The target is a histidine kinase/HSP90-like ATPase domain-containing protein from a Clostridiales bacterium, possibly a single domain of it. The site was a helical surface with an acidic patch beside a largely hydrophobic stretch, and the binder was an 85-residue minibinder. All structures and binding changes described here were computed, not observed in experiments.

Target sequence: MKNRSEIRMPAGAGNILPLRLFFSGMATRAGLDVDDIEDVKAAVSEACVLLMAGAGGGELRITVESGDGLWAECAVEGYEEETFDADAAGMSRIILEALADEADFFDRDGKTERLSFKFRTRV

Starting binder sequence: SEEYRRILKSFKRELKPLLRKSRRLQRKLAEGGDGEDDEAEEELAKTLQEIEDLAGRMMKFEKRYREANGDDDDDDDDDDDLDDQ

The two are predicted to dock like this:
Amino acid sequence: MKNRSEIRMPAGAGNILPLRLFFSGMATRAGLDVDDIEDVKAAVSEACVLLMAGAGGGELRITVESGDGLWAECAVEGYEEETFDADAAGMSRIILEALADEADFFDRDGKTERLSFKFRTRV
Amino acid sequence: SEEYRRILKSFKRELKPLLRKSRRLQRKLAEGGDGEDDEAEEELAKTLQEIEDLAGRMMKFEKRYREANGDDDDDDDDDDDLDDQ
Repeated sequence: MKNRSEIRMPAGAGNILPLRLFFSGMATRAGLDVDDIEDVKAAVSEACVLLMAGAGGGELRITVESGDGLWAECAVEGYEEETFDADAAGMSRIILEALADEADFFDRDGKTERLSFKFRTRV
Repeated sequence: SEEYRRILKSFKRELKPLLRKSRRLQRKLAEGGDGEDDEAEEELAKTLQEIEDLAGRMMKFEKRYREANGDDDDDDDDDDDLDDQ
């Protein structure tokens, strides 16, 4: 049985900590071990940085599913383009790819506006 | 595409432990308070440098592989190939 949760919040750095806490709980529920839970929290931080790079406001839309590990899809909507830091975005993408077992990125005009990642259980 | 995934997986295998190590060192320093561990600060700086170097190589690898296998409309990329160093 899949457990699916959705959350929306303003796209802003002040919401990274709440999201990390939410994902920590979801990762615990998915049965991930302590090291993997910390990796999920780090991946969430990088995803937020990546999605908000060059975004002027907007809304984060998060979907999380648990069942065979943890899968998440994160998107930013309703933003305006502002400053874009290609080096910072590239670093966040690489870190997220390294942490997650799977990661996919969906770009528009050179900016990531949606991504997904998956953490499998180690059992 | 299969060779790309193998090389990328190799980068990930090296990078993930470094990311975990840096996180442990950052936590240790935040909890210790009284600068009791200059060795931990030095090790963190070294670890962060290794992360930056490895991630940079990975990023360059992904970009070059995508350009060699993709149909990017980059008709003026030949300028970079003239720099034979």

In the starting model, Lys16, Arg20 and Arg23 on the binder's first helix formed salt bridges with the target's acidic patch, centred on Asp39. The binder's Leu15 and Leu19, with Ala55, Met58 and Met59 on its second helix, covered the hydrophobic stretch around target Ile94 and Ala98. All mutations were made in the binder.

## Trial 1

The variant with Ala55 to Leu and Met59 to Leu was predicted to perform far worse than the starting design and was dropped. Both second-helix positions kept their contacts, while Leu55 also reached target Ile95 and Leu59 reached target Met91. Binder Leu19 lost its contact with Ile95, but these small changes did not explain so large a decline.

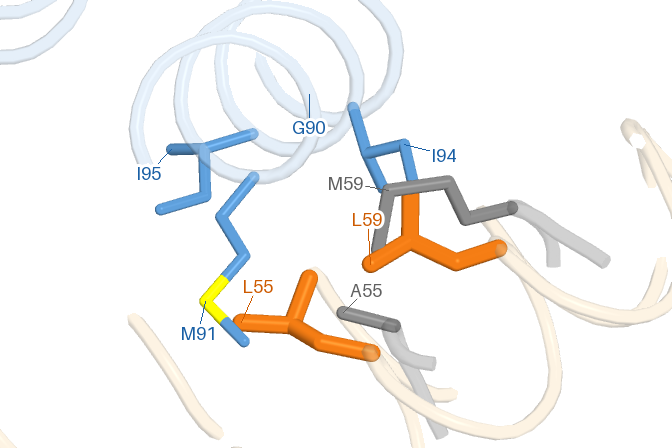
Met59 to Leu and Ala55 to Leu near target Gly90, Met91, Ile94 and Ile95, with old side chains in gray, new ones in orange and target residues in blue. Here and below, any dashes link polar atoms that lie close in one sampled model; the text counts only contacts that most of the models share.

## Trial 2

With Leu8 to Lys and Lys12 to Leu, predicted affinity rose, and both mutations were carried forward. Leu8 had made no lasting contact, whereas Lys8 formed a salt bridge with target Glu97, despite lying near the positive target Arg93. Leu12 gave up the lysine's hydrogen bond to the Glu97 backbone but still lay against target Glu97 and Ala98. The pair probably placed charge and hydrophobic surface where each was more useful.

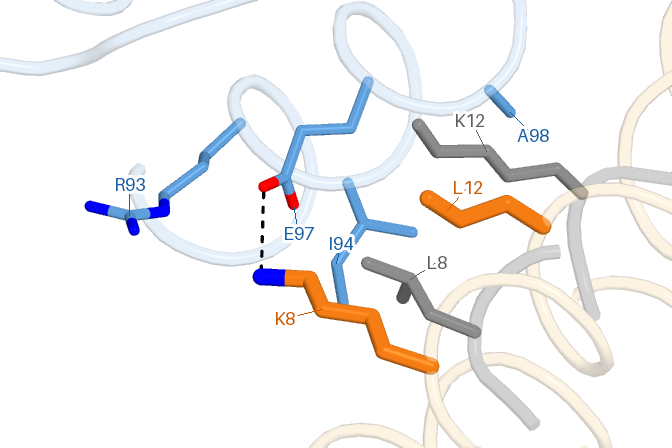
Lys12 to Leu and Leu8 to Lys near target Arg93, Ile94, Glu97 and Ala98.

## Trial 3

A variant carrying Leu12 to Lys, Lys16 to Met and Arg20 to Asn was predicted to bind far less strongly than the best design so far. The binder shifted, and Lys12 took over Lys16's bonds to target Asp39 and the Leu99 backbone, leaving Met16 against target Glu38 and Ala42. Asn20 kept none of the arginine's salt bridges to target Asp36 and Asp39, and binder Lys8 lost target Glu97. These broken charge pairs likely contributed.

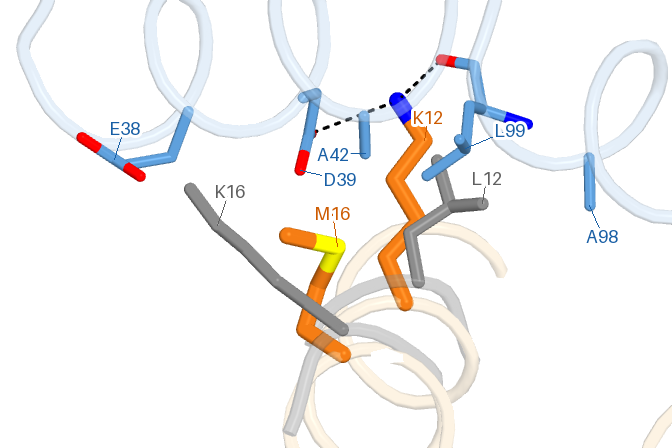
Lys16 to Met and Leu12 to Lys near target Glu38, Asp39, Ala42, Ala98 and Leu99, with the old binder laid onto the new pose.

## Trial 4

Binding was evaluated for Lys8 to Glu, Arg20 to Lys and Met59 to Glu, which together hurt it severely in the prediction. The binder could not be placed reliably, so its new contacts were unknown. In the earlier pose, the glutamates would have put negative charge beside target Glu97 and against the hydrophobic target Ile94.

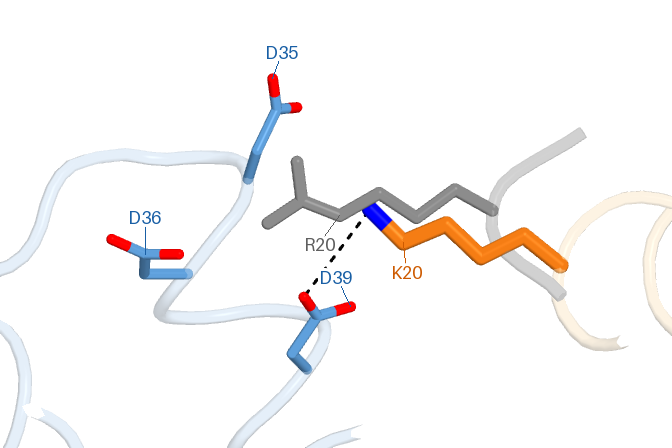
Arg20 to Lys near target Asp35, Asp36 and Asp39.

## Trial 5

The next mutations, Lys8 to Leu, Leu12 to Tyr and Asp78 to Glu, greatly weakened predicted binding. Leu8 could not keep the salt bridge to target Glu97, and Tyr12's added contact with target Ile94 apparently did not compensate. Binder position 78, in a loop, had no stable contact in either form.

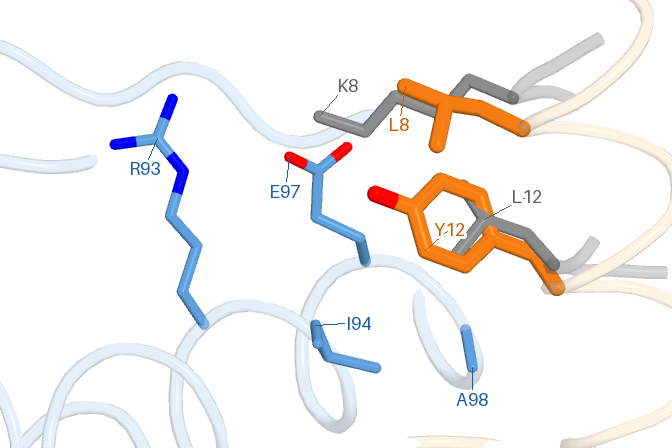
Leu12 to Tyr and Lys8 to Leu near target Arg93, Ile94, Glu97 and Ala98.

## Trial 6

The variant with Lys16 to His, Arg23 to Tyr and Glu62 to Arg performed far worse in the model than the best design so far. It adopted a different pose, with hydrogen bonds from His16 to target Asp39, Tyr23 to target Glu46 and Arg62 to the target Glu97 backbone. These were probably poor substitutes for the salt bridges from Lys16 and Arg23 to Asp39.

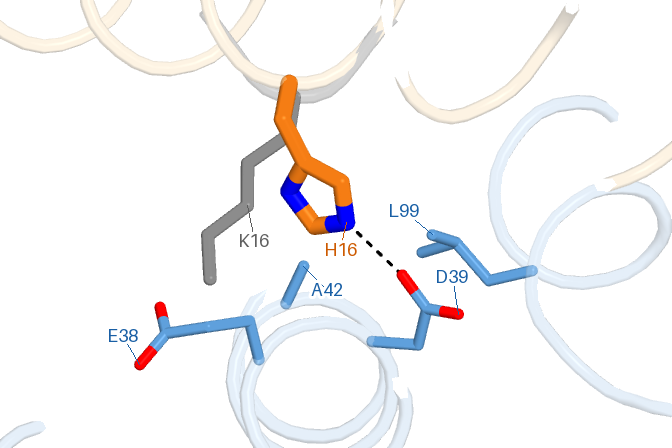
Lys16 to His near target Glu38, Asp39, Ala42 and Leu99, with the old binder laid onto the new pose.

## Trial 7

With Lys8 to Glu and Ala55 to Phe, computed affinity fell sharply. Glu8 turned an attraction to target Glu97 into a likely repulsion. Phe55 extended to target Ile95, but binder Met59 lost its contacts with target Gly90 and Ile94, perhaps crowded by the ring.

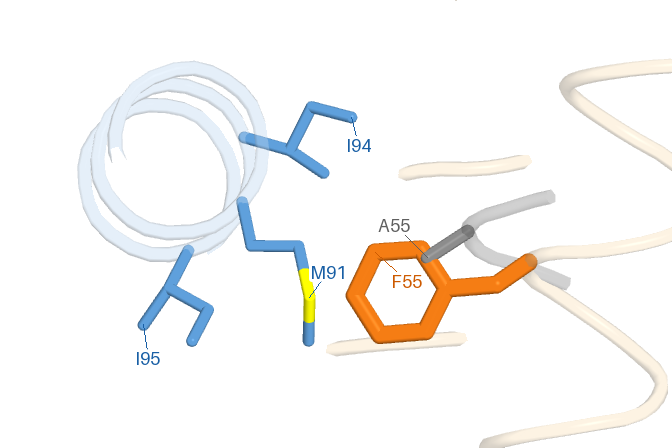
Ala55 to Phe near target Met91, Ile94 and Ile95.

## Trial 8

A variant carrying Lys16 to Arg, Arg23 to Leu and Met59 to Gln was expected to bind much less strongly than the best design so far. Although still positive, Arg16 rested on target Ala98 and no longer paired with target Asp39. Leu23 touched Asp39 but could not balance its charge. Gln59 exchanged packing against target Gly90 and Ile94 for a hydrogen bond to the target Asp87 backbone. Both parts of the interface thus appeared to suffer.

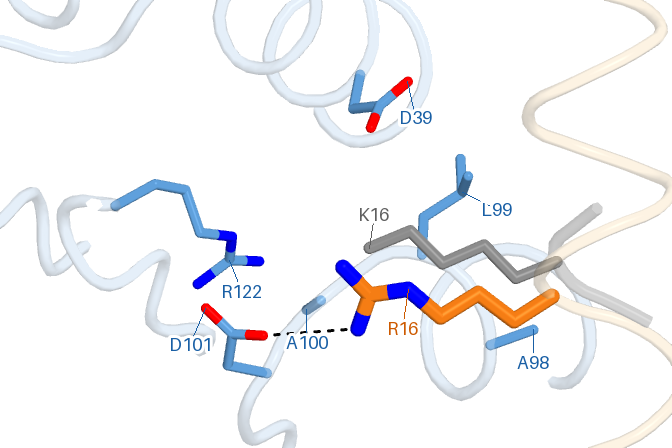
Lys16 to Arg near target Asp39, Ala98, Leu99, Ala100, Asp101 and Arg122.

## Trial 9

Evaluated together, Ala55 to Leu, Met58 to Ile and Gln85 to Asn helped predicted binding and were retained. Leu55 added target Ile95 to the alanine's contacts with target Met91 and Ile94. Ile58 stayed against Ile94, and position 85 remained clear of the target. Fuller hydrophobic coverage was a plausible cause, but Leu55 had made the same contacts in trial 1, so its value seemed to depend on the surrounding sequence.

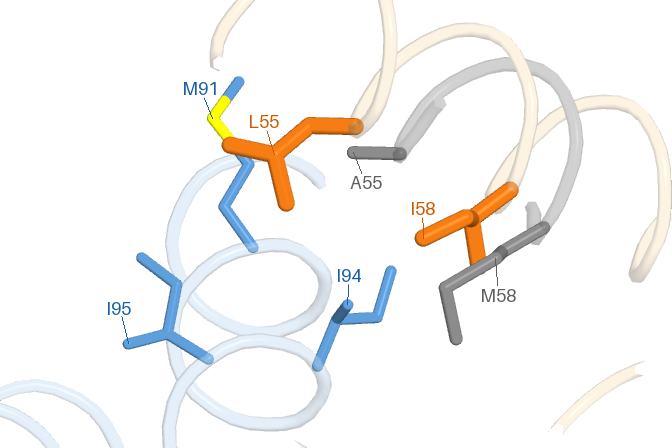
Ala55 to Leu and Met58 to Ile near target Met91, Ile94 and Ile95.

## Trial 10

The combination of Lys8 to Leu, Leu15 to Met and Arg23 to Ile markedly impaired predicted binding. No dependable pose emerged. The mutations removed the charges that had paired with target Glu97 and Asp39, a likely cause, and also altered the side chain resting on target Ala98.

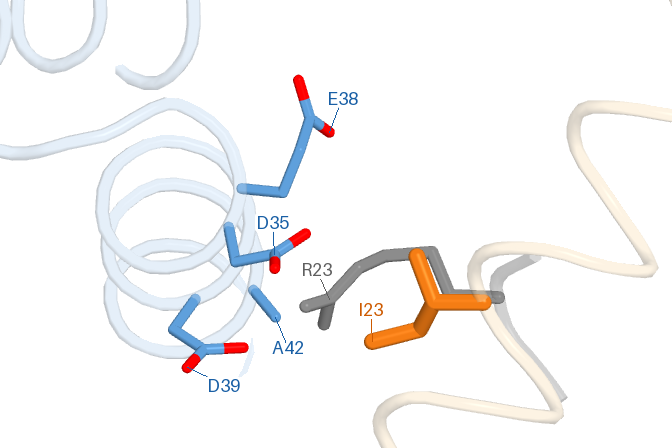
Arg23 to Ile near target Asp35, Glu38, Asp39 and Ala42, with the variant laid onto the earlier design's pose.

## Trial 11

The variant with Glu31 to Ala, Arg57 to Lys, Met59 to Leu and Asp78 to Glu was predicted to outperform the best design so far and replaced it. Of these positions, only 59 contacted the target, where leucine added Gly90 to the methionine's contacts with Met91 and Ile94. Binder Glu62 also gained a salt bridge with target Arg93, although binder Lys8 again lay near that arginine. The packing and the new bridge may both have helped. Leu55 and Leu59, disfavored as a pair in trial 1, were now accommodated in a background that included Ile58.

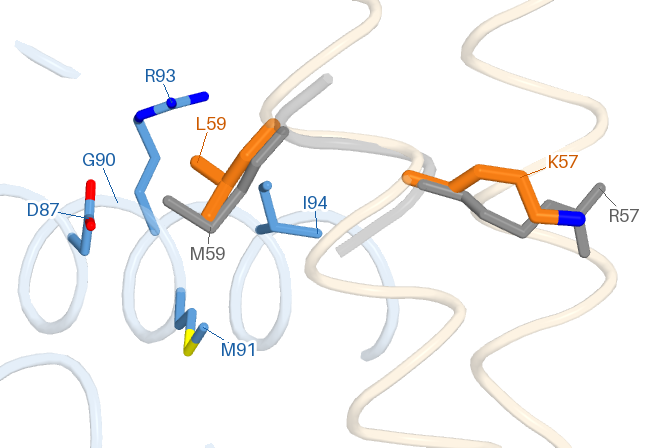
Met59 to Leu and Arg57 to Lys near target Asp87, Gly90, Met91, Arg93 and Ile94.

## Trial 12

With Leu19 to Met, Arg20 to Ile, Leu55 to Met and Ile58 to Val, modelled affinity dropped steeply. The binder's position was left uncertain. The mutations at 19, 55 and 58 kept those positions hydrophobic, but Ile20 could not form salt bridges with target Asp36 and Asp39, making it the likeliest liability.

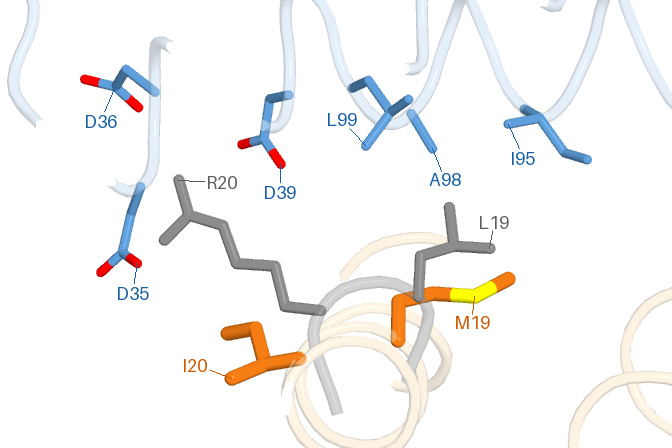
Leu19 to Met and Arg20 to Ile near target Asp35, Asp36, Asp39, Ile95, Ala98 and Leu99, with the variant laid onto the earlier design's pose.

## Trial 13

A variant carrying Leu12 to Phe, Leu19 to Ile, Arg23 to Glu and Arg27 to Pro was predicted to bind far more weakly than the best design so far. Phe12 kept the leucine's contacts, and Ile19 added target Ile95. Glu23 paired with the target's own Arg20, but lost target Asp39 and sat near the like-charged target Glu38. Proline, which tends to disrupt helices, replaced an arginine that had only grazed Glu38. Bonds from binder Lys16 to the target Leu99 backbone and from binder Glu62 to target Arg93 also disappeared.

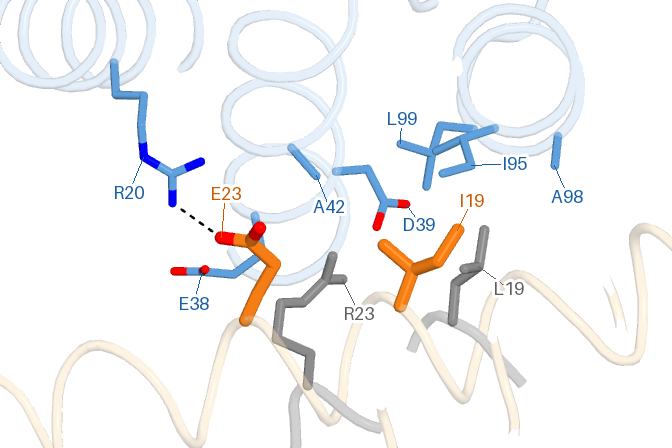
Arg23 to Glu and Leu19 to Ile near target Arg20, Glu38, Asp39, Ala42, Ile95, Ala98 and Leu99.

## Trial 14

Binding was computed for Lys8 to His, Leu12 to Arg, Lys16 to Leu and Arg20 to Leu, which hurt it badly. The model gave no trustworthy arrangement of the complex. The positive charges facing target Glu97, Asp36 and Asp39 had been depleted, and an arginine at position 12 evidently did not make up for them.

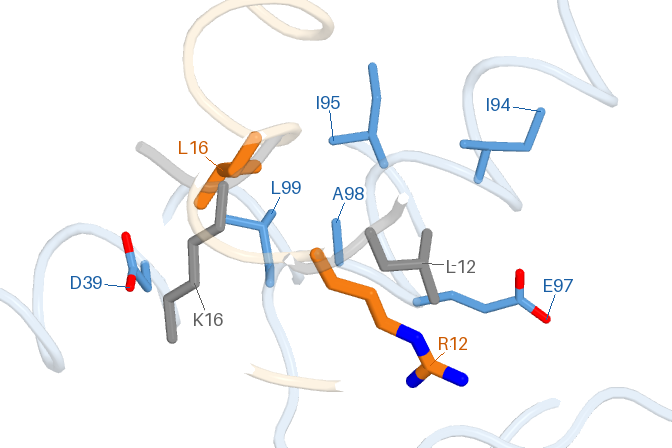
Lys16 to Leu and Leu12 to Arg near target Asp39, Ile94, Ile95, Glu97, Ala98 and Leu99.

## Trial 15

The mutations Leu12 to His, Lys16 to Arg and Arg20 to His caused a large loss of predicted binding. In a different pose, His12 hydrogen-bonded to target Asp39 and the Ala98 backbone, and Arg16 formed salt bridges with target Asp35 and Asp39. His20 had no persistent contact, suggesting that the rearranged bonds could not replace Lys16 and Arg20 acting together.

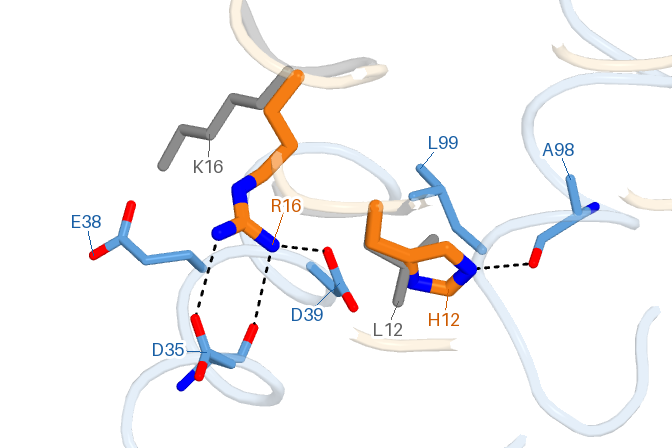
Lys16 to Arg and Leu12 to His near target Asp35, Glu38, Asp39, Ala98 and Leu99, with the old binder laid onto the new pose.

## Trial 16

The variant with Lys16 to Tyr, Arg20 to Tyr and Arg27 to Glu was predicted to perform far worse than the best design so far. Its pose could not be resolved with confidence. Neutral rings replaced the charges that had engaged target Asp36 and Asp39, and Glu27 added negative charge near target Glu38, probably a poor match for the acidic patch.

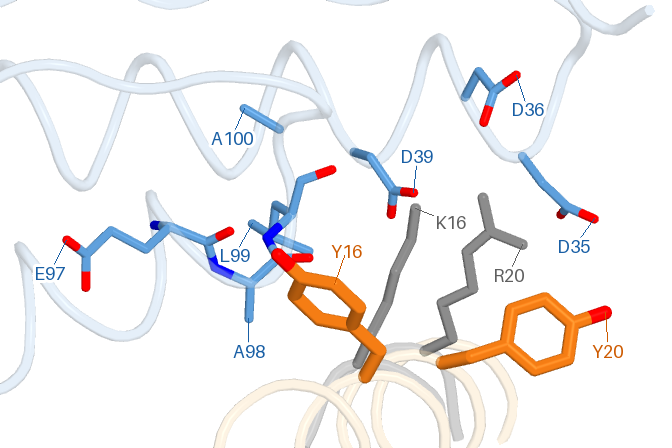
Lys16 to Tyr and Arg20 to Tyr near target Asp35, Asp36, Asp39, Glu97, Ala98, Leu99 and Ala100, with the variant laid onto the earlier design's pose.

## The final design

The best design overall came from trial 11 and included the mutations of trials 2 and 9. It was predicted to bind far better than the starting design, with a confidently modelled interface.

Final binder sequence: SEEYRRIKKSFLRELKPLLRKSRRLQRKLAAGGDGEDDEAEEELAKTLQEIEDLLGKILKFEKRYREANGDDDDDDDEDDDLDDN

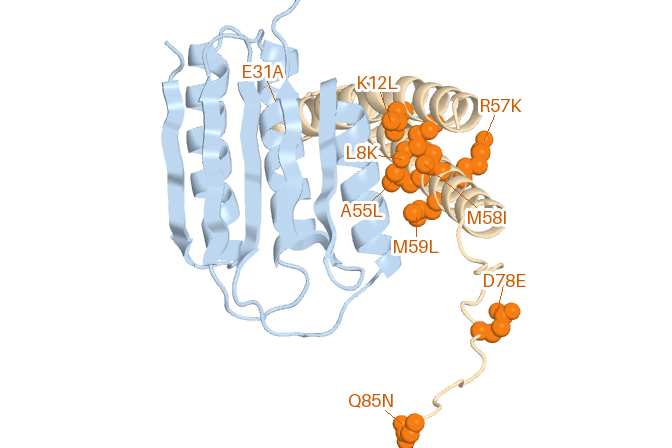
The whole final complex, with the target in pale blue, the binder in pale orange and side chains that differ from the start as orange spheres.

The predictions favored positive charge along the binder's first helix: Lys16, Arg20 and Arg23 around target Asp39, with Arg20 also reaching target Asp36, and Lys8 opposite target Glu97. Every variant that replaced one of these was predicted to bind much less well, even with a swap between lysine and arginine, although no position was tested alone.

They also favored medium-sized aliphatic side chains over the hydrophobic stretch: binder Leu12, Leu15 and Leu19 against target Ala98 and Leu99, and binder Leu55, Ile58 and Leu59 around target Met91 and Ile94. At the edge, binder Glu62 paired with target Arg93. Choices to avoid, on these predictions, were neutral or acidic replacements for the basic residues, aromatic rings at binder positions 12 and 55, and polar side chains at 12 and 59.